The target was a DUF2007 domain-containing protein from Bacteroidota.

Target sequence: MTDYIKIFEGNFITVQLIKSRLEEIGINPVIKDENESGRLSGFAGARLPEVFVHKSEEEKARPIIESIQNETEA

Starting nanobody sequence: EVQLLESGGGEVQPGGSLRLSCAASGSTVSRHLMSWYRQAPGKQREWVSTILRTGSIVYAESVKGRFTISRDNAKNTLYLQMSSLRAEDTAVYYCARLDLSNYYDYFEDGYWGQGTLVTVKP

Structure prediction before any mutation:
């Protein structure tokens, strides 16, 4: 994972949508989620789910993530 | 006041099908992110599927290909069509309107129904 970068951090549902959309175009992100259901385990020290992509895929991934963020904002 | 009322639960054999309904009042289902969750006895509540205001849909891997989320805007109702049901799908199913602007704990800020029980007999 030496060339993977964090490209997004946020709620579980948005992360799942990002994963799905990136996979549609052949990008396989790495998801780091301490709570598999997207629920924080307590408040102290808990971390939001995170999305990582290989740095060579960053330029293709960022517009997709931005589009999804616009869809999930209401 | 936002109210969500689930129905359509019941007993079914493995491989069977059910359609769950979630009737909404005080809120328009097509203008919000709407989700299905489920909770089996002794387990944490588990995300099943979400439909966004735009119509975009996402499923949990465990139900992909077997469950279909949809909505009927004229009836202000969210649906979950379940097919190829398995024993592990036995749970109380909840309809939810979630506000993702609270990215730390969207459960606390969401609206939830009381649930409808689905039992898949062994």

All structures and binding changes were predicted by a computational model, not measured.

The first candidate changed the starting nanobody, the initial reference, by Leu52 to His, Val58 to Tyr and Tyr106 to Lys. In CDR2, Leu52 had touched target Leu17 and Glu71, and Val58 target Gln16 and Leu17; in CDR3, Tyr106 had met target Asn11. Predicted affinity was far lower. No reliable complex emerged, so contacts could not explain the loss.

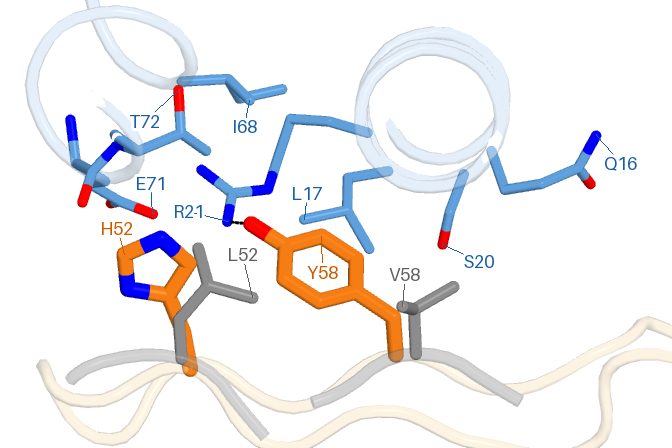
Val58 to Tyr and Leu52 to His near target Gln16, Leu17 and Glu71, with old side chains gray, new ones orange and target residues blue. In every panel, a dashed line is a polar contact in that particular model; the discussion ignores those that don't recur across predictions.

The second candidate combined Thr54 to Pro, Leu100 to Ile and Asp105 to Tyr. Thr54 had hydrogen-bonded to target Glu71, Leu100 had rested on target Asn11 and Ile13, and Asp105 had grazed target Phe43. Predicted binding was reduced. The pose was uncertain, though proline, lacking both a hydroxyl and a backbone NH, may have suited Glu71 poorly.

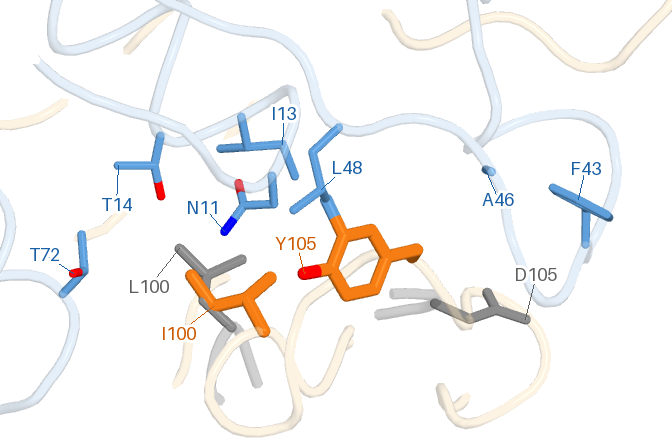
Leu100 to Ile and Asp105 to Tyr near target Asn11, Ile13 and Phe43.

Next came Ile57 to Thr, Tyr103 to Asn and Tyr106 to Pro. Ile57 had made no lasting contact, Tyr103 had brushed target Leu48, and Tyr106 had lain against target Asn11. The set was predicted to be about neutral and was not kept. Pro106 met target Leu40, while Thr57 and Asn103 had no steady partner. Binder Lys64 gained a salt bridge to target Glu23, and the binder's Leu100 backbone a hydrogen bond to target Asn11, perhaps offsetting the lost packing.

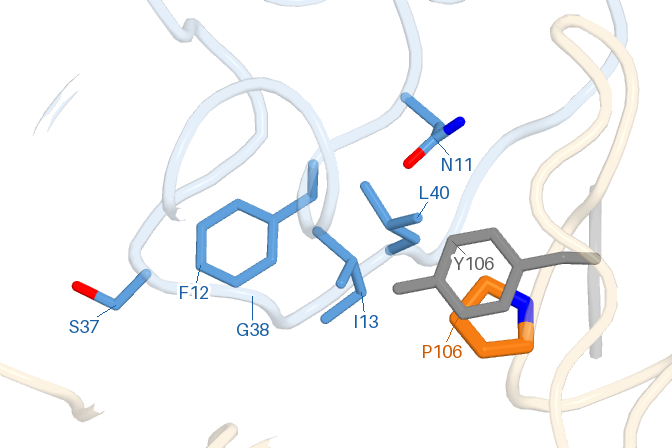
Tyr106 to Pro near target Asn11 and Leu40.

Phe107 to Ile replaced a CDR3 ring that had only skimmed target Arg39. Predicted affinity was higher, and this candidate became the reference. Ile107 made no steady contact itself, but binder Tyr103 now packed against target Asn11. The benefit was probably indirect, with the smaller side chain letting the loop settle differently.

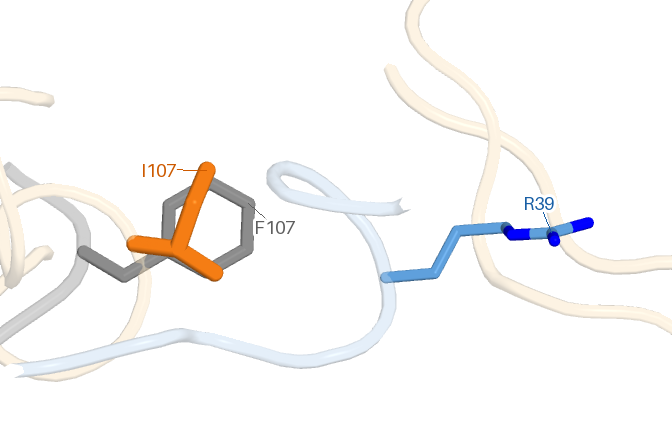
Phe107 to Ile near target Arg39.

On that background came Leu52 to His, Tyr103 to Leu and Tyr106 to Trp. Leu52 had touched target Leu17, Glu71 and Thr72, and both tyrosines target Asn11. This candidate was expected to be a weaker binder. His52 kept only Thr72, Leu103 reached target Asn11 and Leu48, and Trp106 made only glancing contacts. A polar imidazole may have been a poor partner for the target's hydrophobic Leu17.

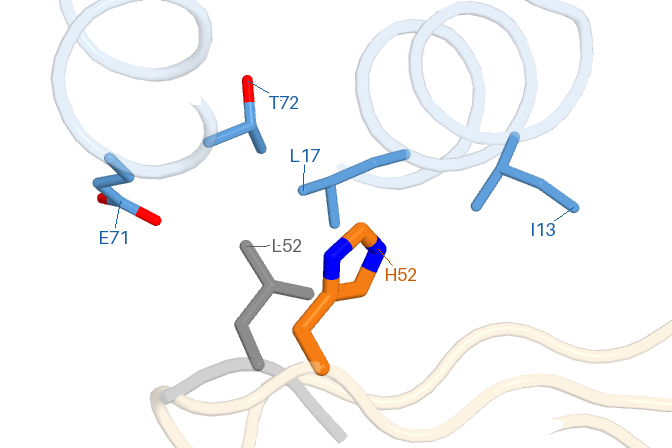
Leu52 to His near target Leu17, Glu71 and Thr72.

Ser56 to Lys altered a CDR2 residue that had hydrogen-bonded to both Arg21 and Glu71 of the target. The mutation was predicted to be deleterious. Lys56 formed a salt bridge with Glu71 but brought its positive charge close to Arg21, and Glu71 lost its packing with binder Leu52 and its hydrogen bond with binder Thr54. Repulsion and disturbed neighbors likely outweighed the new ion pair, whereas a small hydroxyl could serve both charges.

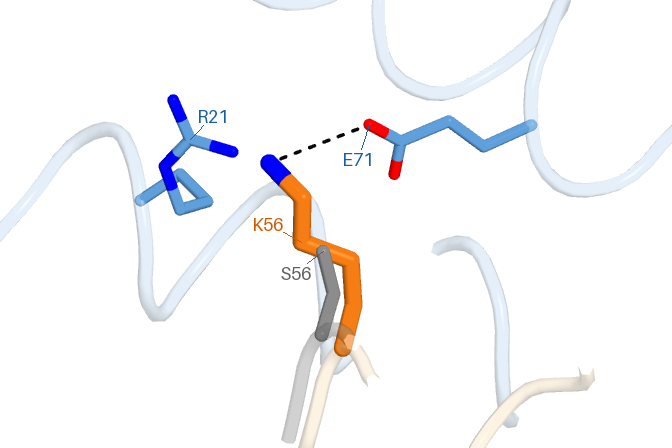
Ser56 to Lys near target Arg21 and Glu71.

Another candidate carried Leu52 to Tyr, Thr54 to Lys and Asp105 to Asn. Leu52 had lain against target Leu17, Glu71 and Thr72, Thr54 had bonded to Glu71, and Asp105 had touched target Phe43. Predicted binding was improved, and all three mutations entered the reference. Tyr52 kept leucine's partners, added target Ile13, and hydrogen-bonded to the backbone of Ile13 and Leu17. Lys54 packed against target Asn70 and Glu71, Asn105 had no steady contact, and binder Arg53 gained bonds to the backbone of Asn70 and Glu71. CDR2 seemed to tie the target's Ile13 helix more firmly to its C-terminal end.

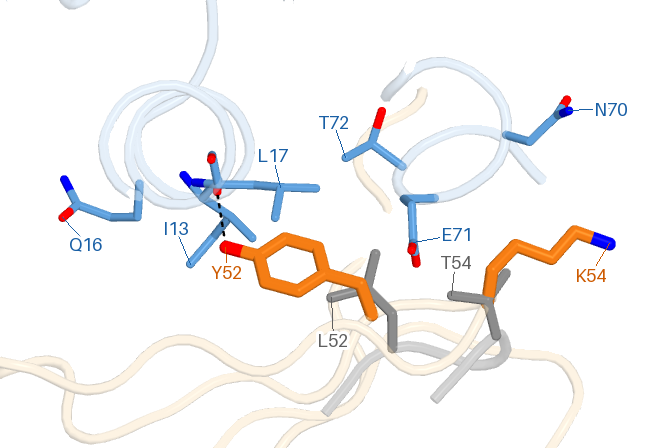
Leu52 to Tyr and Thr54 to Lys near target Ile13, Leu17, Asn70 and Glu71.

Tyr52 to Leu, Ser56 to Leu and Tyr106 to Leu followed. Tyr52 had bridged those two target segments, Ser56 had bonded to target Arg21 and Glu71, and Tyr106 had touched target Asn11. Predicted affinity was much lower. Leu52 retained only target Thr72, Leu56 packed against target Leu17 and Glu71, and Leu106 made only faint contacts. Stripping two hydroxyls from CDR2 probably cost hydrogen bonds that hydrophobic packing could not replace.

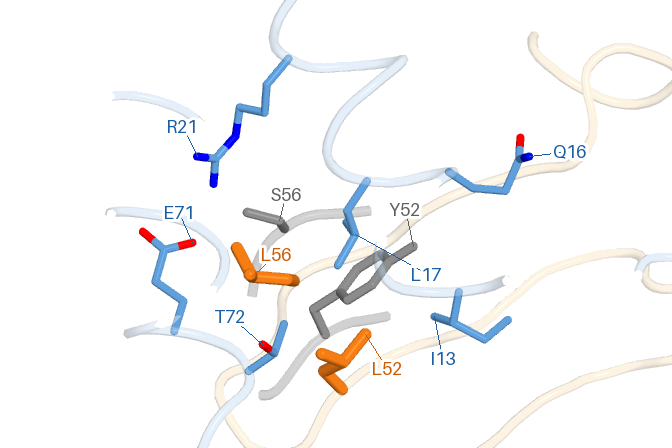
Tyr52 to Leu and Ser56 to Leu near target Leu17, Arg21 and Glu71.

Tyr52 to Leu was then made alone, at the residue bonded to the backbone of target Ile13 and Leu17. It was predicted to be deleterious. Leucine touched target Leu17 and Thr72 without those bonds, and binder Arg53 lost its hold on target Asn70 and Glu71. This isolated the value of tyrosine, which apparently both anchored the loop and positioned its neighbor.

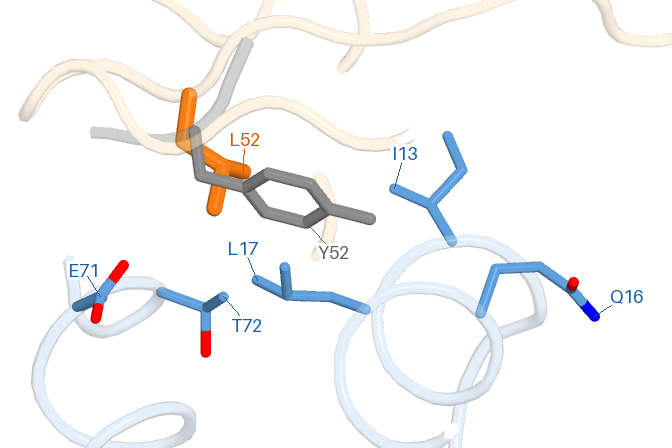
Tyr52 to Leu near target Ile13, Leu17 and Thr72.

The next mutations were Tyr52 to His, Arg53 to Glu and Tyr106 to Ala. Beside the bridging Tyr52, Arg53 had bonded to the backbone of target Asn70, Glu71 and Glu73, while Tyr106 had met target Asn11. Predicted binding was greatly reduced. His52 held only target Thr72, Glu53 scarcely reached the target, and Ala106 had no lasting contact. Besides the loss of tyrosine, a carboxylate near the target's acidic tail was plausibly unfavorable.

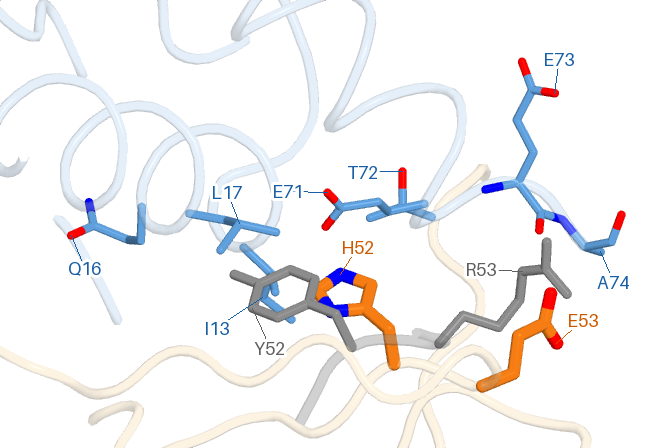
Tyr52 to His and Arg53 to Glu near target Glu71, Thr72 and Glu73.

Tyr52 to Leu, Arg53 to Lys and Lys54 to Thr changed a stretch that had gripped target Ile13, Leu17 and Asn70 through Ala74. The model expected a weaker binder. Leu52 packed against target Leu17, Glu71 and Thr72, and Thr54 bonded to Glu71, but Lys53 touched only target Ala74. Keeping a positive charge at 53 did not preserve the bonds to the target's backbone, perhaps because they needed arginine's guanidinium or support from Tyr52.

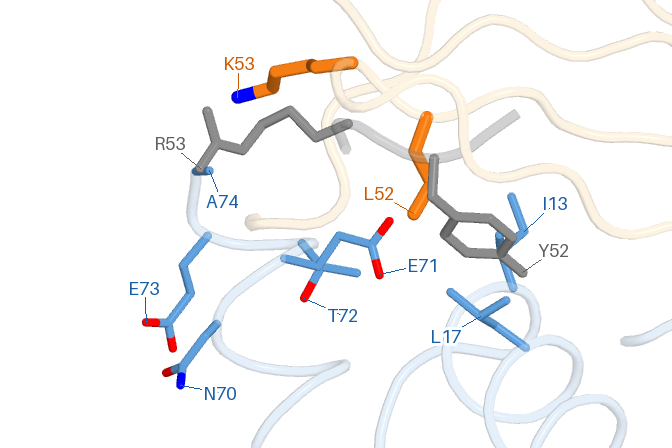
Tyr52 to Leu and Arg53 to Lys near target Leu17, Glu71 and Ala74.

Leu98 to Ile changed a CDR3 residue that had rested on target Ile13. Predicted affinity was lower. Ile98 lost that contact, and binder Tyr52 and Arg53 lost contacts with target Glu71. Branching closer to the backbone likely spoiled the fit, with effects that spread to CDR2.

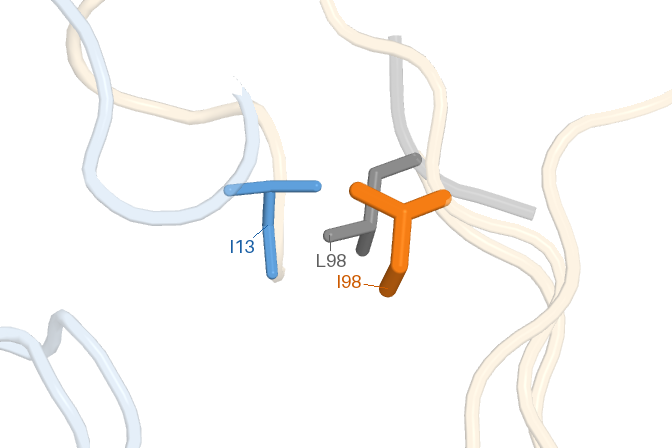
Leu98 to Ile near target Ile13.

Tyr104 to Asn replaced a CDR3 ring that had packed against target Leu48. Predicted binding was reduced. Asn104 found no steady partner, and binder Lys54 lost its backbone bond to target Glu71. The short polar amide probably could not cover the leucine as the ring had.

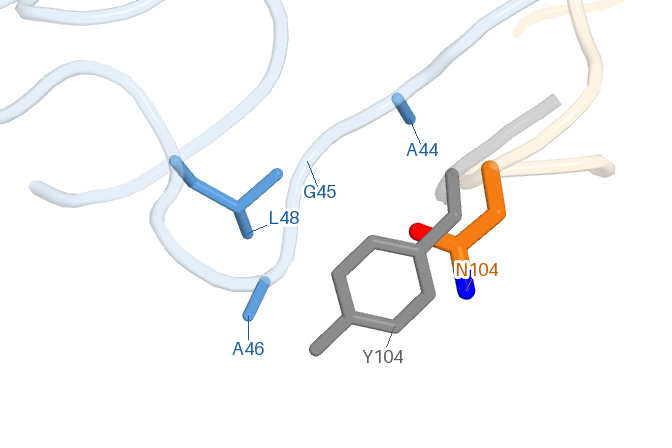
Tyr104 to Asn near target Ala46 and Leu48.

Leu100 to Gln, Asn102 to Ser and Gly110 to Ile came together in CDR3. Only Leu100 had made steady contacts, with target Asn11, Ile13 and Thr72. The combination was predicted to be beneficial and became the reference. The pose shifted: Gln100 bonded to the backbone of Thr72, Ser102 grazed target Ala74, and Ile110 had no steady partner. Binder Tyr52 now hydrogen-bonded to the side chain and backbone of target Thr14. This reseating may have produced the gain, but no single mutation could be credited.

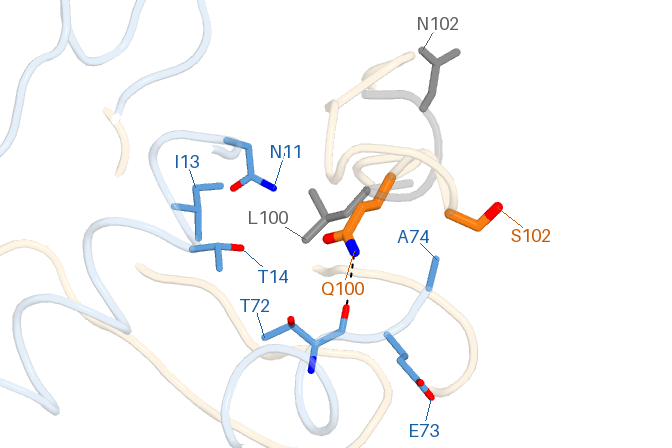
Leu100 to Gln and Asn102 to Ser near target Thr14, Thr72 and Ala74.

From there, a candidate introduced Val58 to Leu, Gln100 to Val and Tyr104 to Thr. Val58 had sat on target Gln16 and Leu17, Gln100 had bonded to target Thr72, and Tyr104 had brushed target Leu48. Predicted affinity was far lower. Leu58 added target Ser20 and Val100 met target Asn11, but glutamine's bond vanished, as did those from binder Tyr52 to target Thr14. Added packing apparently could not make up for that polar network.

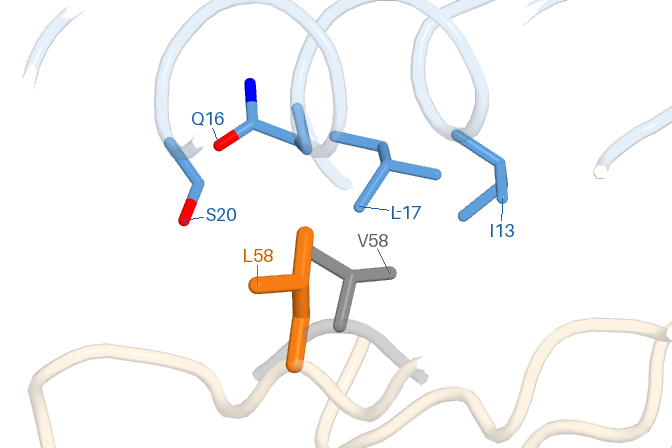
Val58 to Leu near target Gln16, Leu17 and Ser20.

Thr50 to Ile, Lys54 to Leu and Ile57 to Met were combined in CDR2. Thr50 had touched target Ile13, Lys54 had bonded to the backbone of target Asn70 and paired with target Glu73, and Ile57 had skimmed target Leu17. This was expected to be a much weaker binder. With no dependable pose, loss of the lysine's salt bridge remained only a possible cause.

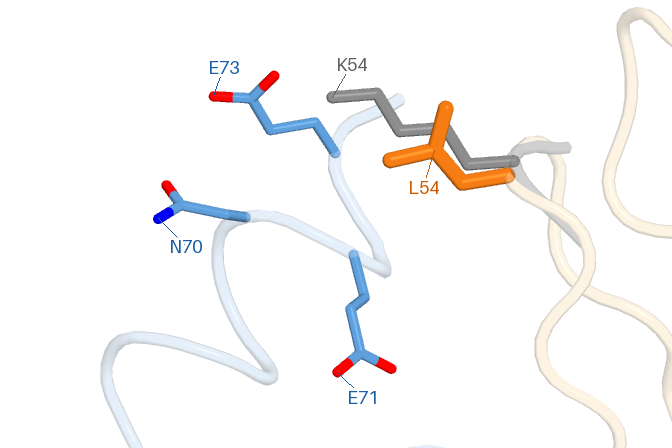
Lys54 to Leu, laid onto the reference pose, near target Asn70, Glu71 and Glu73.

Tyr52 to Asp, Val58 to Ala and Tyr106 to Trp were also tried. Tyr52 had engaged target Ile13, Thr14, Leu17 and Thr72, Val58 target Gln16 and Leu17, and Tyr106 target Leu48. Predicted binding was sharply reduced. In a shifted pose, Asp52 lay against target Glu71, Ala58 kept valine's partners, and Trp106 made only light contacts. Binder Lys54 and Ser56 lost bonds to the target's C-terminal end, suggesting that charge repulsion and the missing ring had unsettled CDR2.

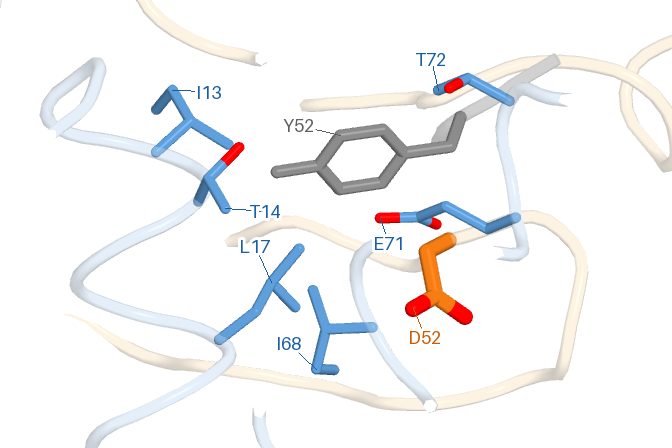
Tyr52 to Asp near target Ile13, Thr14, Leu17 and Glu71.

The best design overall carried Leu52 to Tyr, Thr54 to Lys, Leu100 to Gln, Asn102 to Ser, Asp105 to Asn, Phe107 to Ile and Gly110 to Ile. Its predicted affinity was far higher than the starting nanobody's, and its interface was modelled with confidence.

Final sequence: EVQLLESGGGEVQPGGSLRLSCAASGSTVSRHLMSWYRQAPGKQREWVSTIYRKGSIVYAESVKGRFTISRDNAKNTLYLQMSSLRAEDTAVYYCARLDQSSYYNYIEDIYWGQGTLVTVKP

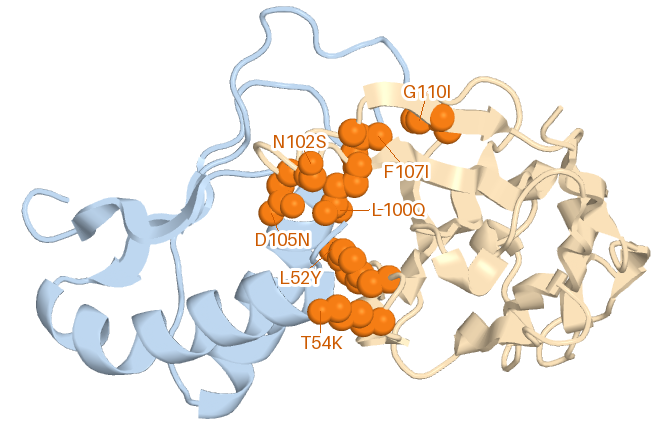
The whole final complex, with the target pale blue, the binder pale orange and side chains that differ from the start as orange spheres.

The predictions favored a binder whose CDR2 spanned the target's helix at Ile13, Thr14 and Leu17 and its acidic C-terminal end. Position 52 did best with tyrosine, which offered both a ring for packing and a hydroxyl for hydrogen bonds. A small serine at 56 suited the spot beside target Arg21 and Glu71. Binder Arg53 and Lys54 complemented the tail, and Thr50 and Val58 fitted against the helix, although these four were varied only alongside other mutations.

In CDR3, the predictions favored leucine over isoleucine at 98, tyrosine over asparagine at 104, isoleucine over phenylalanine at 107 and, as part of a set, a glutamine at 100 that reached the backbone of target Thr72. In the final model, binder Asn105 and Ile107 held target Asn11, and Tyr106 covered target Leu48. The unchanged framework also contributed, with Trp47 on target Phe12, Ile13 and Gln16, and Tyr37, Arg45 and Trp112 around target Leu40. The predictions disfavored lysine beside target Arg21, combinations that placed acidic residues near the target's tail, and those that traded the hydrogen bonds of CDR2 for hydrophobic side chains.